A nanobody against a Streptomyces DUF2188 protein

The starting design is a 117-residue nanobody that lays its CDR2 along a strand of the target, a DUF2188 domain-containing protein from Streptomyces, and leans on a neighboring helix. All structures and outcomes are computed rather than measured, with each effect judged by comparing predicted interfaces.

Target sequence: MFGKKKRAVDAYDLEVTLRGKDGKTFTERASALDVDGCGQDGVAGAVAKEALERNPGAKHVRTVSKRTGNRGDR

Starting nanobody: QVQLQESGGGLVQAGGSLRLSCKASGIILKDYKTTWYRQAPGKERELVALIVGGIPIITVDSVKGRFTISRDNVQNTVYLEMNNLKPEDTAVYYCNADRIGGDENYWGQGTQVTVSS

Folding the sequences together gives this model.
Amino acid sequence: MFGKKKRAVDAYDLEVTLRGKDGKTFTERASALDVDGCGQDGVAGAVAKEALERNPGAKHVRTVSKRTGNRGDR
Amino acid sequence: QVQLQESGGGLVQAGGSLRLSCKASGIILKDYKTTWYRQAPGKERELVALIVGGIPIITVDSVKGRFTISRDNVQNTVYLEMNNLKPEDTAVYYCNADRIGGDENYWGQGTQVTVSS
């Protein structure tokens, strides 16, 4: 748990596609950092979960994520 | 008694920078989803950024690359670092803490950010 050095964290751009209560699909964009090292799928899952919470009644269609780089100390 | 106190707002010229702070007492922010919202006059409140489970997330395209959210667990404080500010960023910024896996929800009183020019 106590790290001796700082490491870069991966950065992601994400696109979450949801289907609303009206049956229409829509897309929400986000960017996120993987501070805890949970991996691309973990970040995508967290971002999608938050998008669903912002859109009550919506259903998840897909999440597309792309690593855009890394950032230094966090 | 739980309190969230925002600070760091103010008047700044376009292109400038501000760092907002949301300091908590009575709760440990690590256990909460912490969200920055903003509300400009006459507009609906807009979710700008959140940090949950160690994952900072930016949700407004116009602030991507300019705003960064982070948490300092020692100071029990969440920050919103705002760079290259634009007049459209003018709003009252609010901090919200929502208990992960629970029903506790807390709001700060807000801090005004005004970007001139």

Numbering is sequential along each chain. The binder's Pro56 and Ile58 form backbone hydrogen bonds with target Leu33 and Ser31. On the target helix, Val43 meets binder Ile55, Val47 meets Ile57, and Glu50 meets Leu50 and Val52. Lys33 in CDR1 forms salt bridges with target Glu50 and Glu53. From the framework, Leu47 rests against target Arg54, while Asp61 and Lys64 pair with target Arg29 and Asp13.

The first mutant is I58A, at the residue whose backbone bonds to target Ser31. It ranks far worse than the start, and no reliable bound arrangement emerges. Alanine could make the same backbone bond, so side-chain bulk probably helps hold this stretch in place.

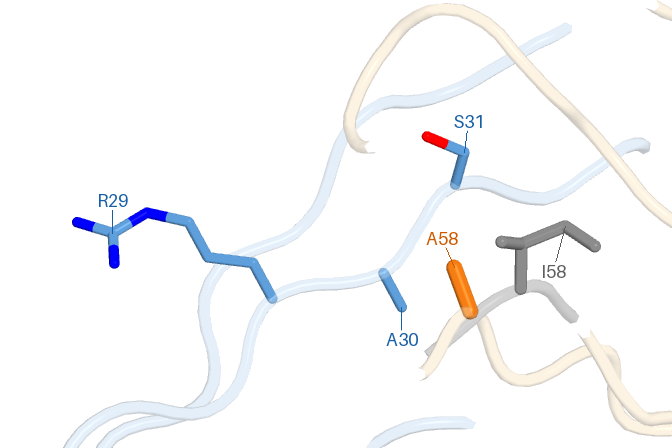
I58A beside target Arg29, Ala30 and Ser31, with the old side chain gray, the new one orange and target residues blue. In every panel, a dashed line is a polar contact in that particular model; the text follows the consensus of the predictions, so the two can differ.

D98K reverses the charge of a CDR3 residue that has no lasting contact with the target. The swap is predicted to boost binding, and this mutant becomes the working design. Lys98 finds no steady partner either, so the contacts do not explain the gain.

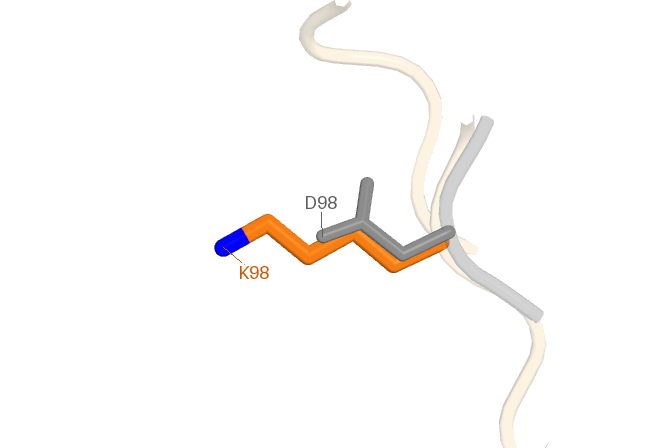
D98K, with no target residue near enough to draw.

K33Y and V52Y replace two residues that lie against target Glu50, with the lysine also forming salt bridges to Glu50 and Glu53. The pair ranks far worse than the working design and cannot be placed with confidence. Lost charge pairing or crowding by the rings could be responsible.

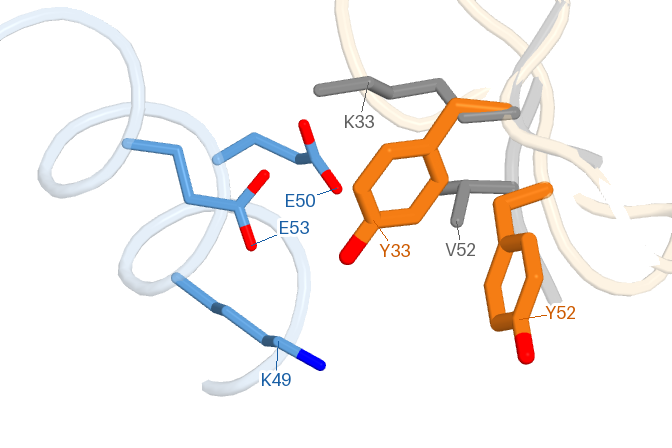
K33Y and V52Y overlaid on the earlier design's pose, near target Lys49, Glu50 and Glu53.

The next mutant combines I55M and I58T. Ile55 sits loosely by a target patch including Ala32, Val43 and Ala46, and Ile58 bonds to target Ser31. Predicted binding diminishes sharply. Met55 settles against that patch and Thr58 keeps the backbone bond, but binder Lys64 leaves Ser31. A small, polar residue at 58 may be the problem, although neither swap is isolated.

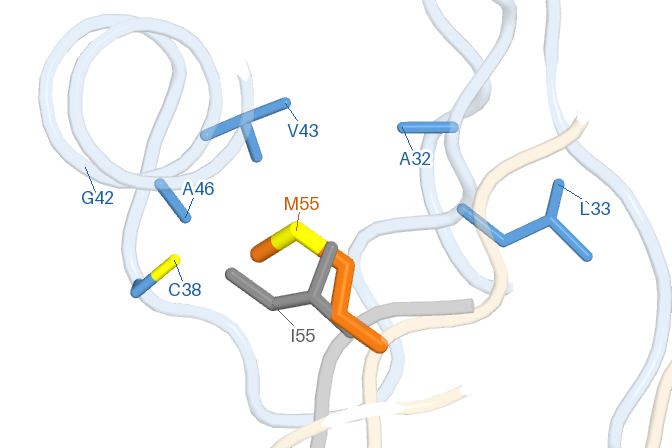
I55M among target Ala32, Cys38, Val43 and Ala46.

I58Y puts an aromatic ring on the residue paired with target Ser31. This ranks better and joins D98K in the working design. Tyr58 preserves the backbone bond and adds packing against target Leu33, while binder Lys64 loses its contact with Ser31. The ring likely helps by covering a nonpolar side chain that isoleucine did not reach.

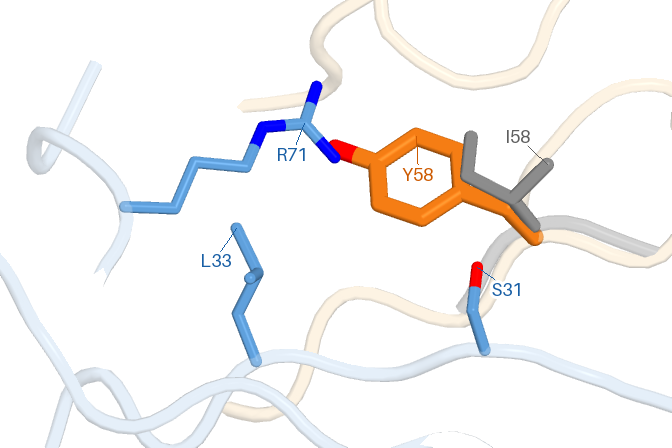
I58Y with target Ser31, Leu33 and Arg71.

G54V adds a branched side chain to a CDR2 glycine that only grazes target Leu33, Val35 and Asp36. The mutant ranks far worse. Val54 does touch Asp36, but a nonpolar group is a poor partner for a carboxylate, and the loop may need backbone angles that favor glycine.

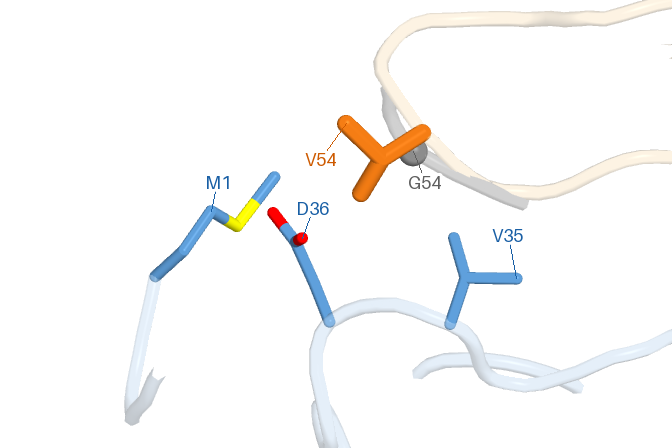
G54V near target Val35 and Asp36.

I57R introduces a charge where isoleucine rests on target Val47. It is predicted to diminish binding greatly, leaving no dependable model of the complex. A long, charged side chain probably fits badly on this nonpolar face of the helix.

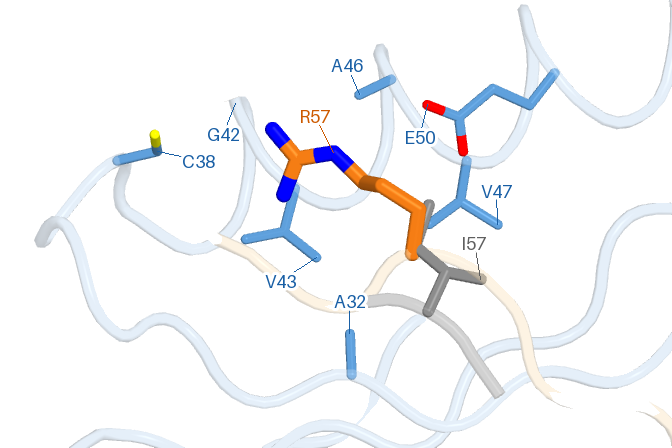
I57R facing target Val43, Ala46, Val47 and Glu50.

Y58V exchanges the ring lying on target Leu33 for a short, branched side chain. The result ranks worse. Val58 still bonds to the backbone of target Ser31 but no longer reaches Leu33, which supports the idea that tyrosine contributes through packing.

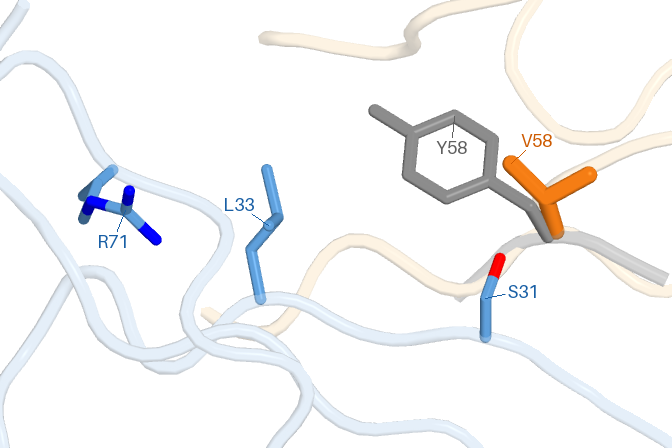
Y58V beside target Ser31, Leu33 and Arg71.

G53F enlarges another CDR2 glycine, one that just brushes target Asp36. A large drop in binding is predicted, and the nanobody has no well-defined placement. With so little direct contact to lose, a disturbed loop shape is a plausible cause.

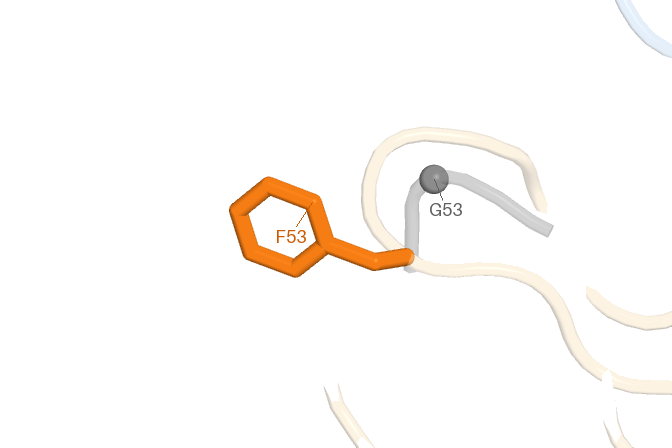
G53F, with no target residue within drawing range.

P56A and I100R come together. Pro56 bonds to the backbone of target Leu33 and presses against Leu33 and Val35, whereas Ile100 in CDR3 has no steady partner. The mutant ranks better, and both swaps enter the working design. Ala56 keeps the bond but gives up the packing, and Arg100 makes no lasting contact. Elsewhere, binder Gly54 gains a backbone hydrogen bond to target Asp36, and binder Val52 eases off Glu50. Removing the proline ring may let the loop pair further along the target, but credit cannot be assigned to either swap alone.

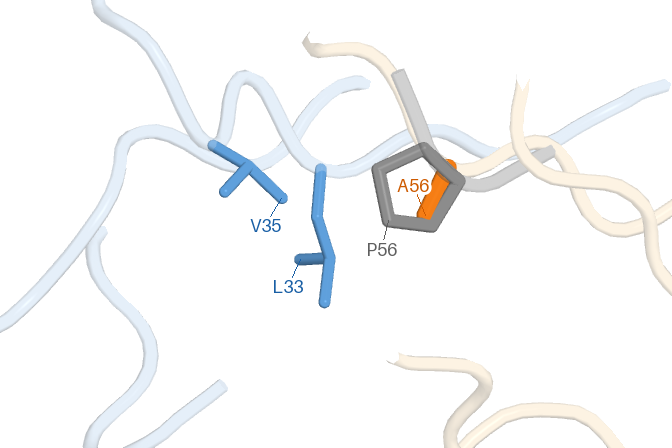
P56A next to target Leu33 and Val35.

L50A shortens the leucine lying against target Glu50, while A56P restores proline opposite target Leu33. Together they rank far worse, with no trustworthy bound arrangement. Earlier designs tolerated Pro56, so suspicion falls on the lost leucine, though the reversion may contribute.

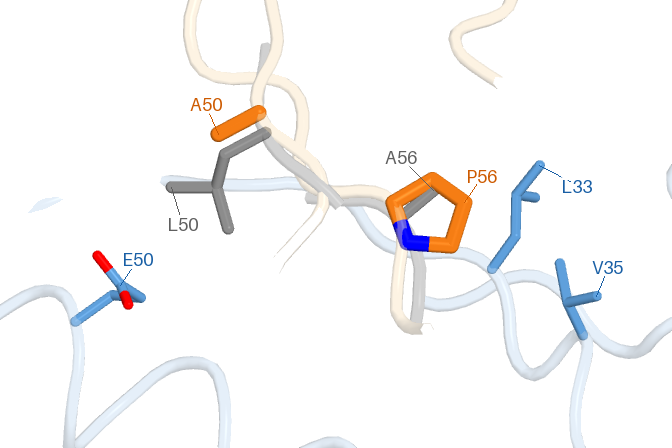
L50A and A56P with target Leu33, Val35 and Glu50.

I55F and Y58F place phenylalanine at two sites, where Ile55 now contacts target Cys38 and Val43 and Tyr58 covers target Leu33. The pair is predicted to diminish binding. Phe55 spreads further, onto target Asp34, Gly42 and Ala46, Phe58 retains the tyrosine's contacts, and binder Ala56 gains packing with Leu33. The broader contact does not explain the loss, which might reflect crowding at 55 or the missing hydroxyl at 58.

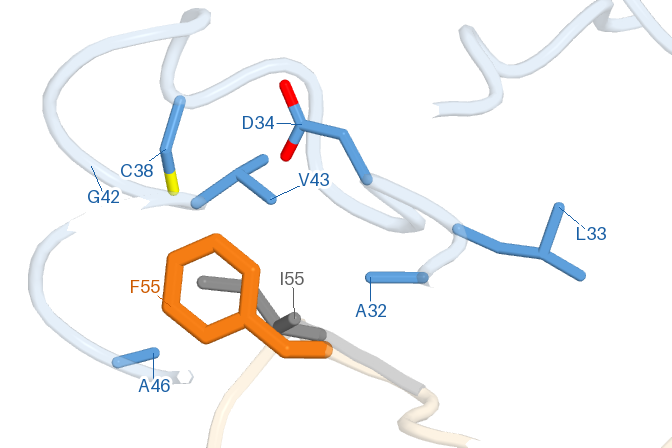
I55F among target Asp34, Cys38, Gly42, Val43 and Ala46.

G54I alters the glycine whose backbone now bonds to target Val35 and Asp36. It ranks far below the working design. Ile54 keeps the Val35 bond and leans on target Asp36 and Cys38, and binder Ile57 picks up Glu50. The backbone bond to Asp36 is gone, however, suggesting that the side chain obstructs close pairing.

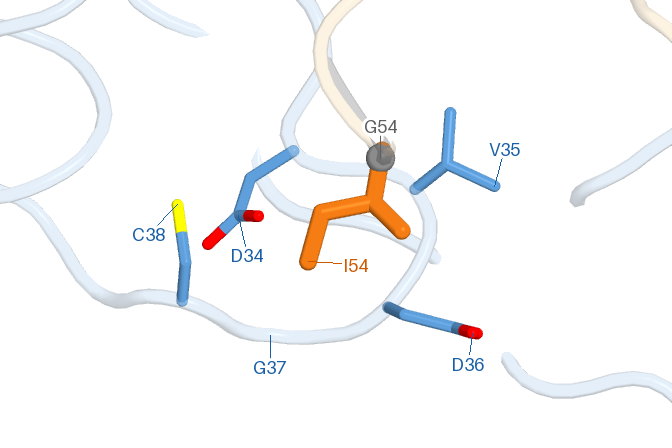
G54I alongside target Val35, Asp36 and Cys38.

G54I is then paired with I55Y, changing both the glycine bonded to target Val35 and Asp36 and the isoleucine on target Cys38 and Val43. Modelled binding falls steeply. Ile54 touches Asp36 but makes neither backbone bond, Tyr55 lies on target Gly42, Val43 and Ala46, and binder Arg100 comes against the like-charged target Lys49. G54I alone already carries a large penalty, so the tyrosine's own effect is unclear.

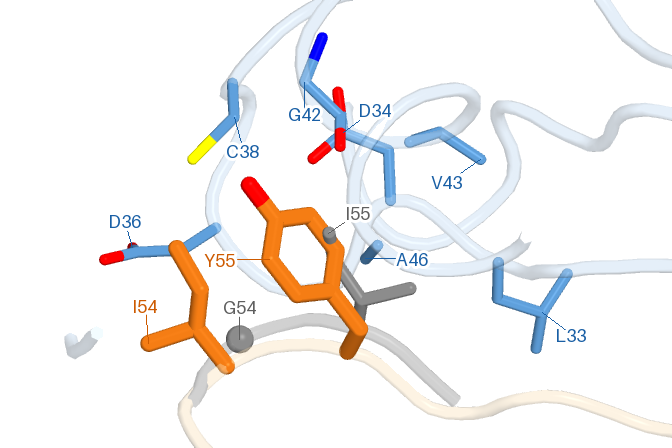
G54I and I55Y near target Asp36, Cys38, Gly42, Val43 and Ala46.

G54R puts a positive charge on the glycine that pairs with target Val35 and the acidic Asp36. This mutant ranks far worse. The new arginine keeps the Val35 bond and forms a salt bridge with Asp36, but loses the backbone bond to it. Charge complementarity apparently cannot replace the close fit that glycine allows.

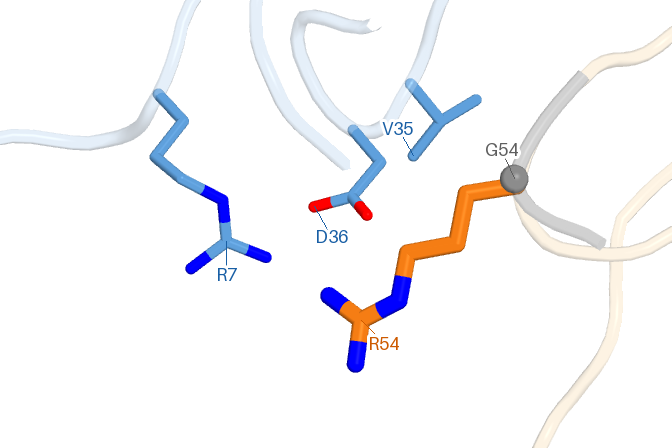
G54R with target Arg7, Val35 and Asp36.

V52H and I57H replace a valine now only skimming target Glu50 and an isoleucine seated on target Ala46 and Val47. Binding is predicted to diminish. His52 hydrogen bonds to Glu50, and His57 touches Ala46, Val47 and Glu50. Burying a polar ring on the nonpolar patch may cost more than the new bond returns, though the two effects are not separated.

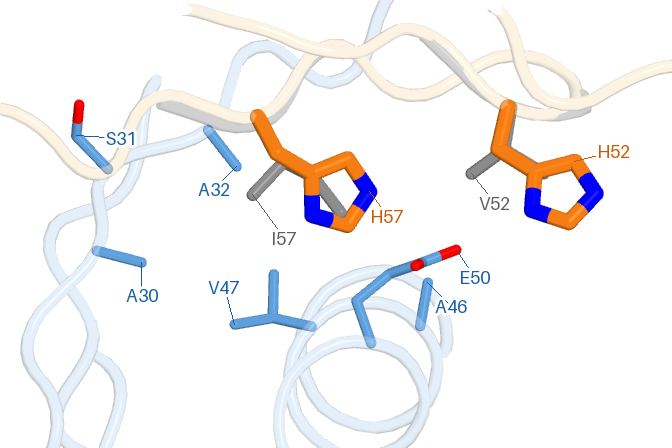
V52H and I57H by target Ala46, Val47 and Glu50.

L50N accompanies I57H in another mutant, altering the leucine on target Glu50 and the isoleucine on target Ala46 and Val47. The combination ranks far worse. Asn50 trades packing for a hydrogen bond to Glu50, while His57 contacts Val47 and Glu50 but not Ala46. Both swaps remove hydrophobic surface, which the helix seems to favor even beside its glutamate.

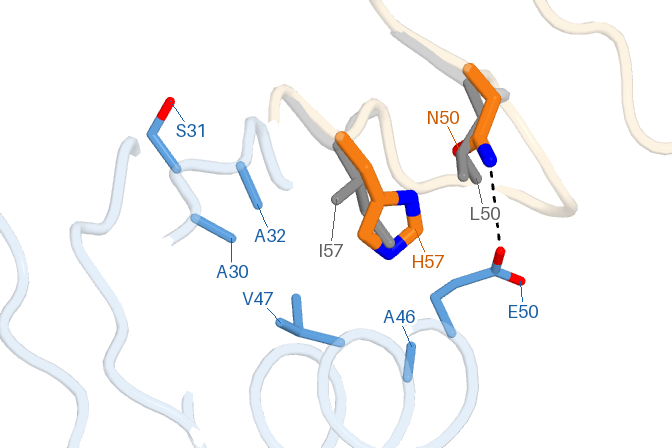
L50N and I57H opposite target Ala46, Val47 and Glu50.

I57Y sets a large ring where isoleucine meets target Ala46 and Val47. The swap is predicted to diminish binding substantially. Tyr57 keeps Val47, reaches target Ala30 and hydrogen bonds to target Arg54, but it leaves Ala46, and binder Leu50 comes off Glu50. The ring probably outgrows the site and shifts its neighbors.

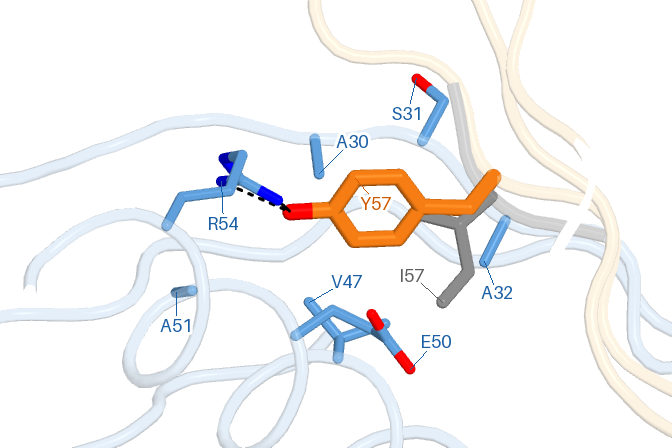
I57Y among target Ala30, Val47, Glu50 and Arg54.

G54L and Y58R change both ends of the paired stretch, the glycine bonded to target Val35 and Asp36 and the tyrosine at target Ser31 and Leu33. The mutant ranks far worse. Leu54 rests against Asp36 but keeps only the Val35 bond. Arg58 adds a hydrogen bond to Ser31 while giving up Leu33. Each loss echoes an earlier single swap, so both may contribute.

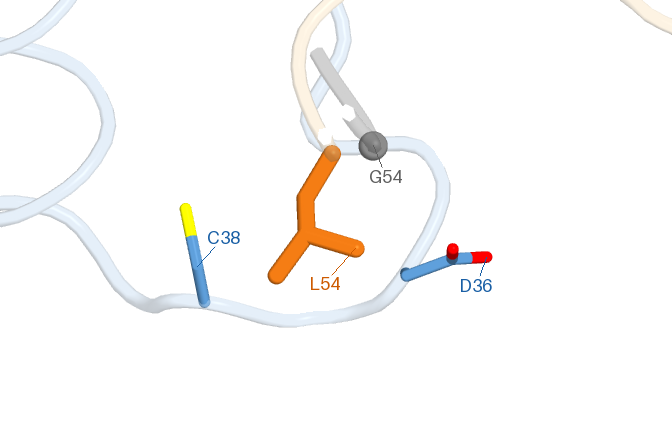
G54L beside target Asp36 and Cys38.

The best design overall carries P56A, I58Y, D98K and I100R. It ranks far better than the start, and its interface is predicted with confidence.

Final nanobody: QVQLQESGGGLVQAGGSLRLSCKASGIILKDYKTTWYRQAPGKERELVALIVGGIAIYTVDSVKGRFTISRDNVQNTVYLEMNNLKPEDTAVYYCNAKRRGGDENYWGQGTQVTVSS

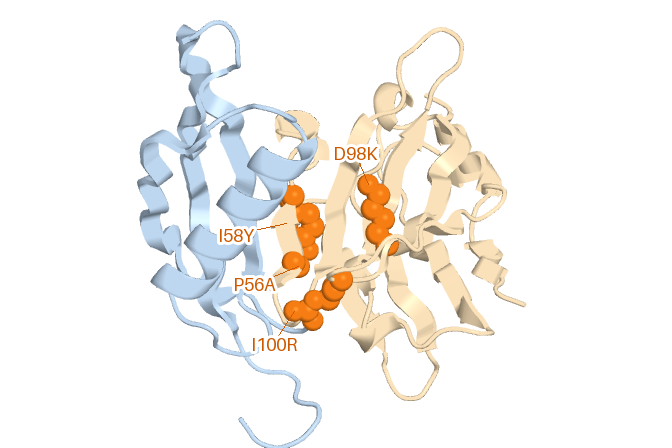
The whole final complex, with the target pale blue, the binder pale orange and side chains that differ from the start as orange spheres.

For this target, the predictions favor a CDR2 that pairs backbone to backbone, with binder position 58 on Ser31, 56 on Leu33, and 54 on Val35 and Asp36. Position 54 prefers glycine to every replacement tried, and the one swap at 53 points the same way. Position 58 does best with tyrosine, which can cover target Leu33. Against the helix, the preference is for medium-sized aliphatic side chains at binder Leu50, Ile55 and Ile57, although only 57 was varied alone. Binder Lys33 supplies a positive charge for target Glu50 and Glu53, as Lys64 does for Asp13. Lys98 in the binder is favored without an evident contact, and Ala56 and Arg100 are favored as a pair.

The predictions argue against bulk at the two glycines, small residues at 58, and polar, charged or aromatic groups at 57. An added side-chain hydrogen bond or salt bridge is not expected to improve binding when it costs backbone pairing or snug nonpolar packing.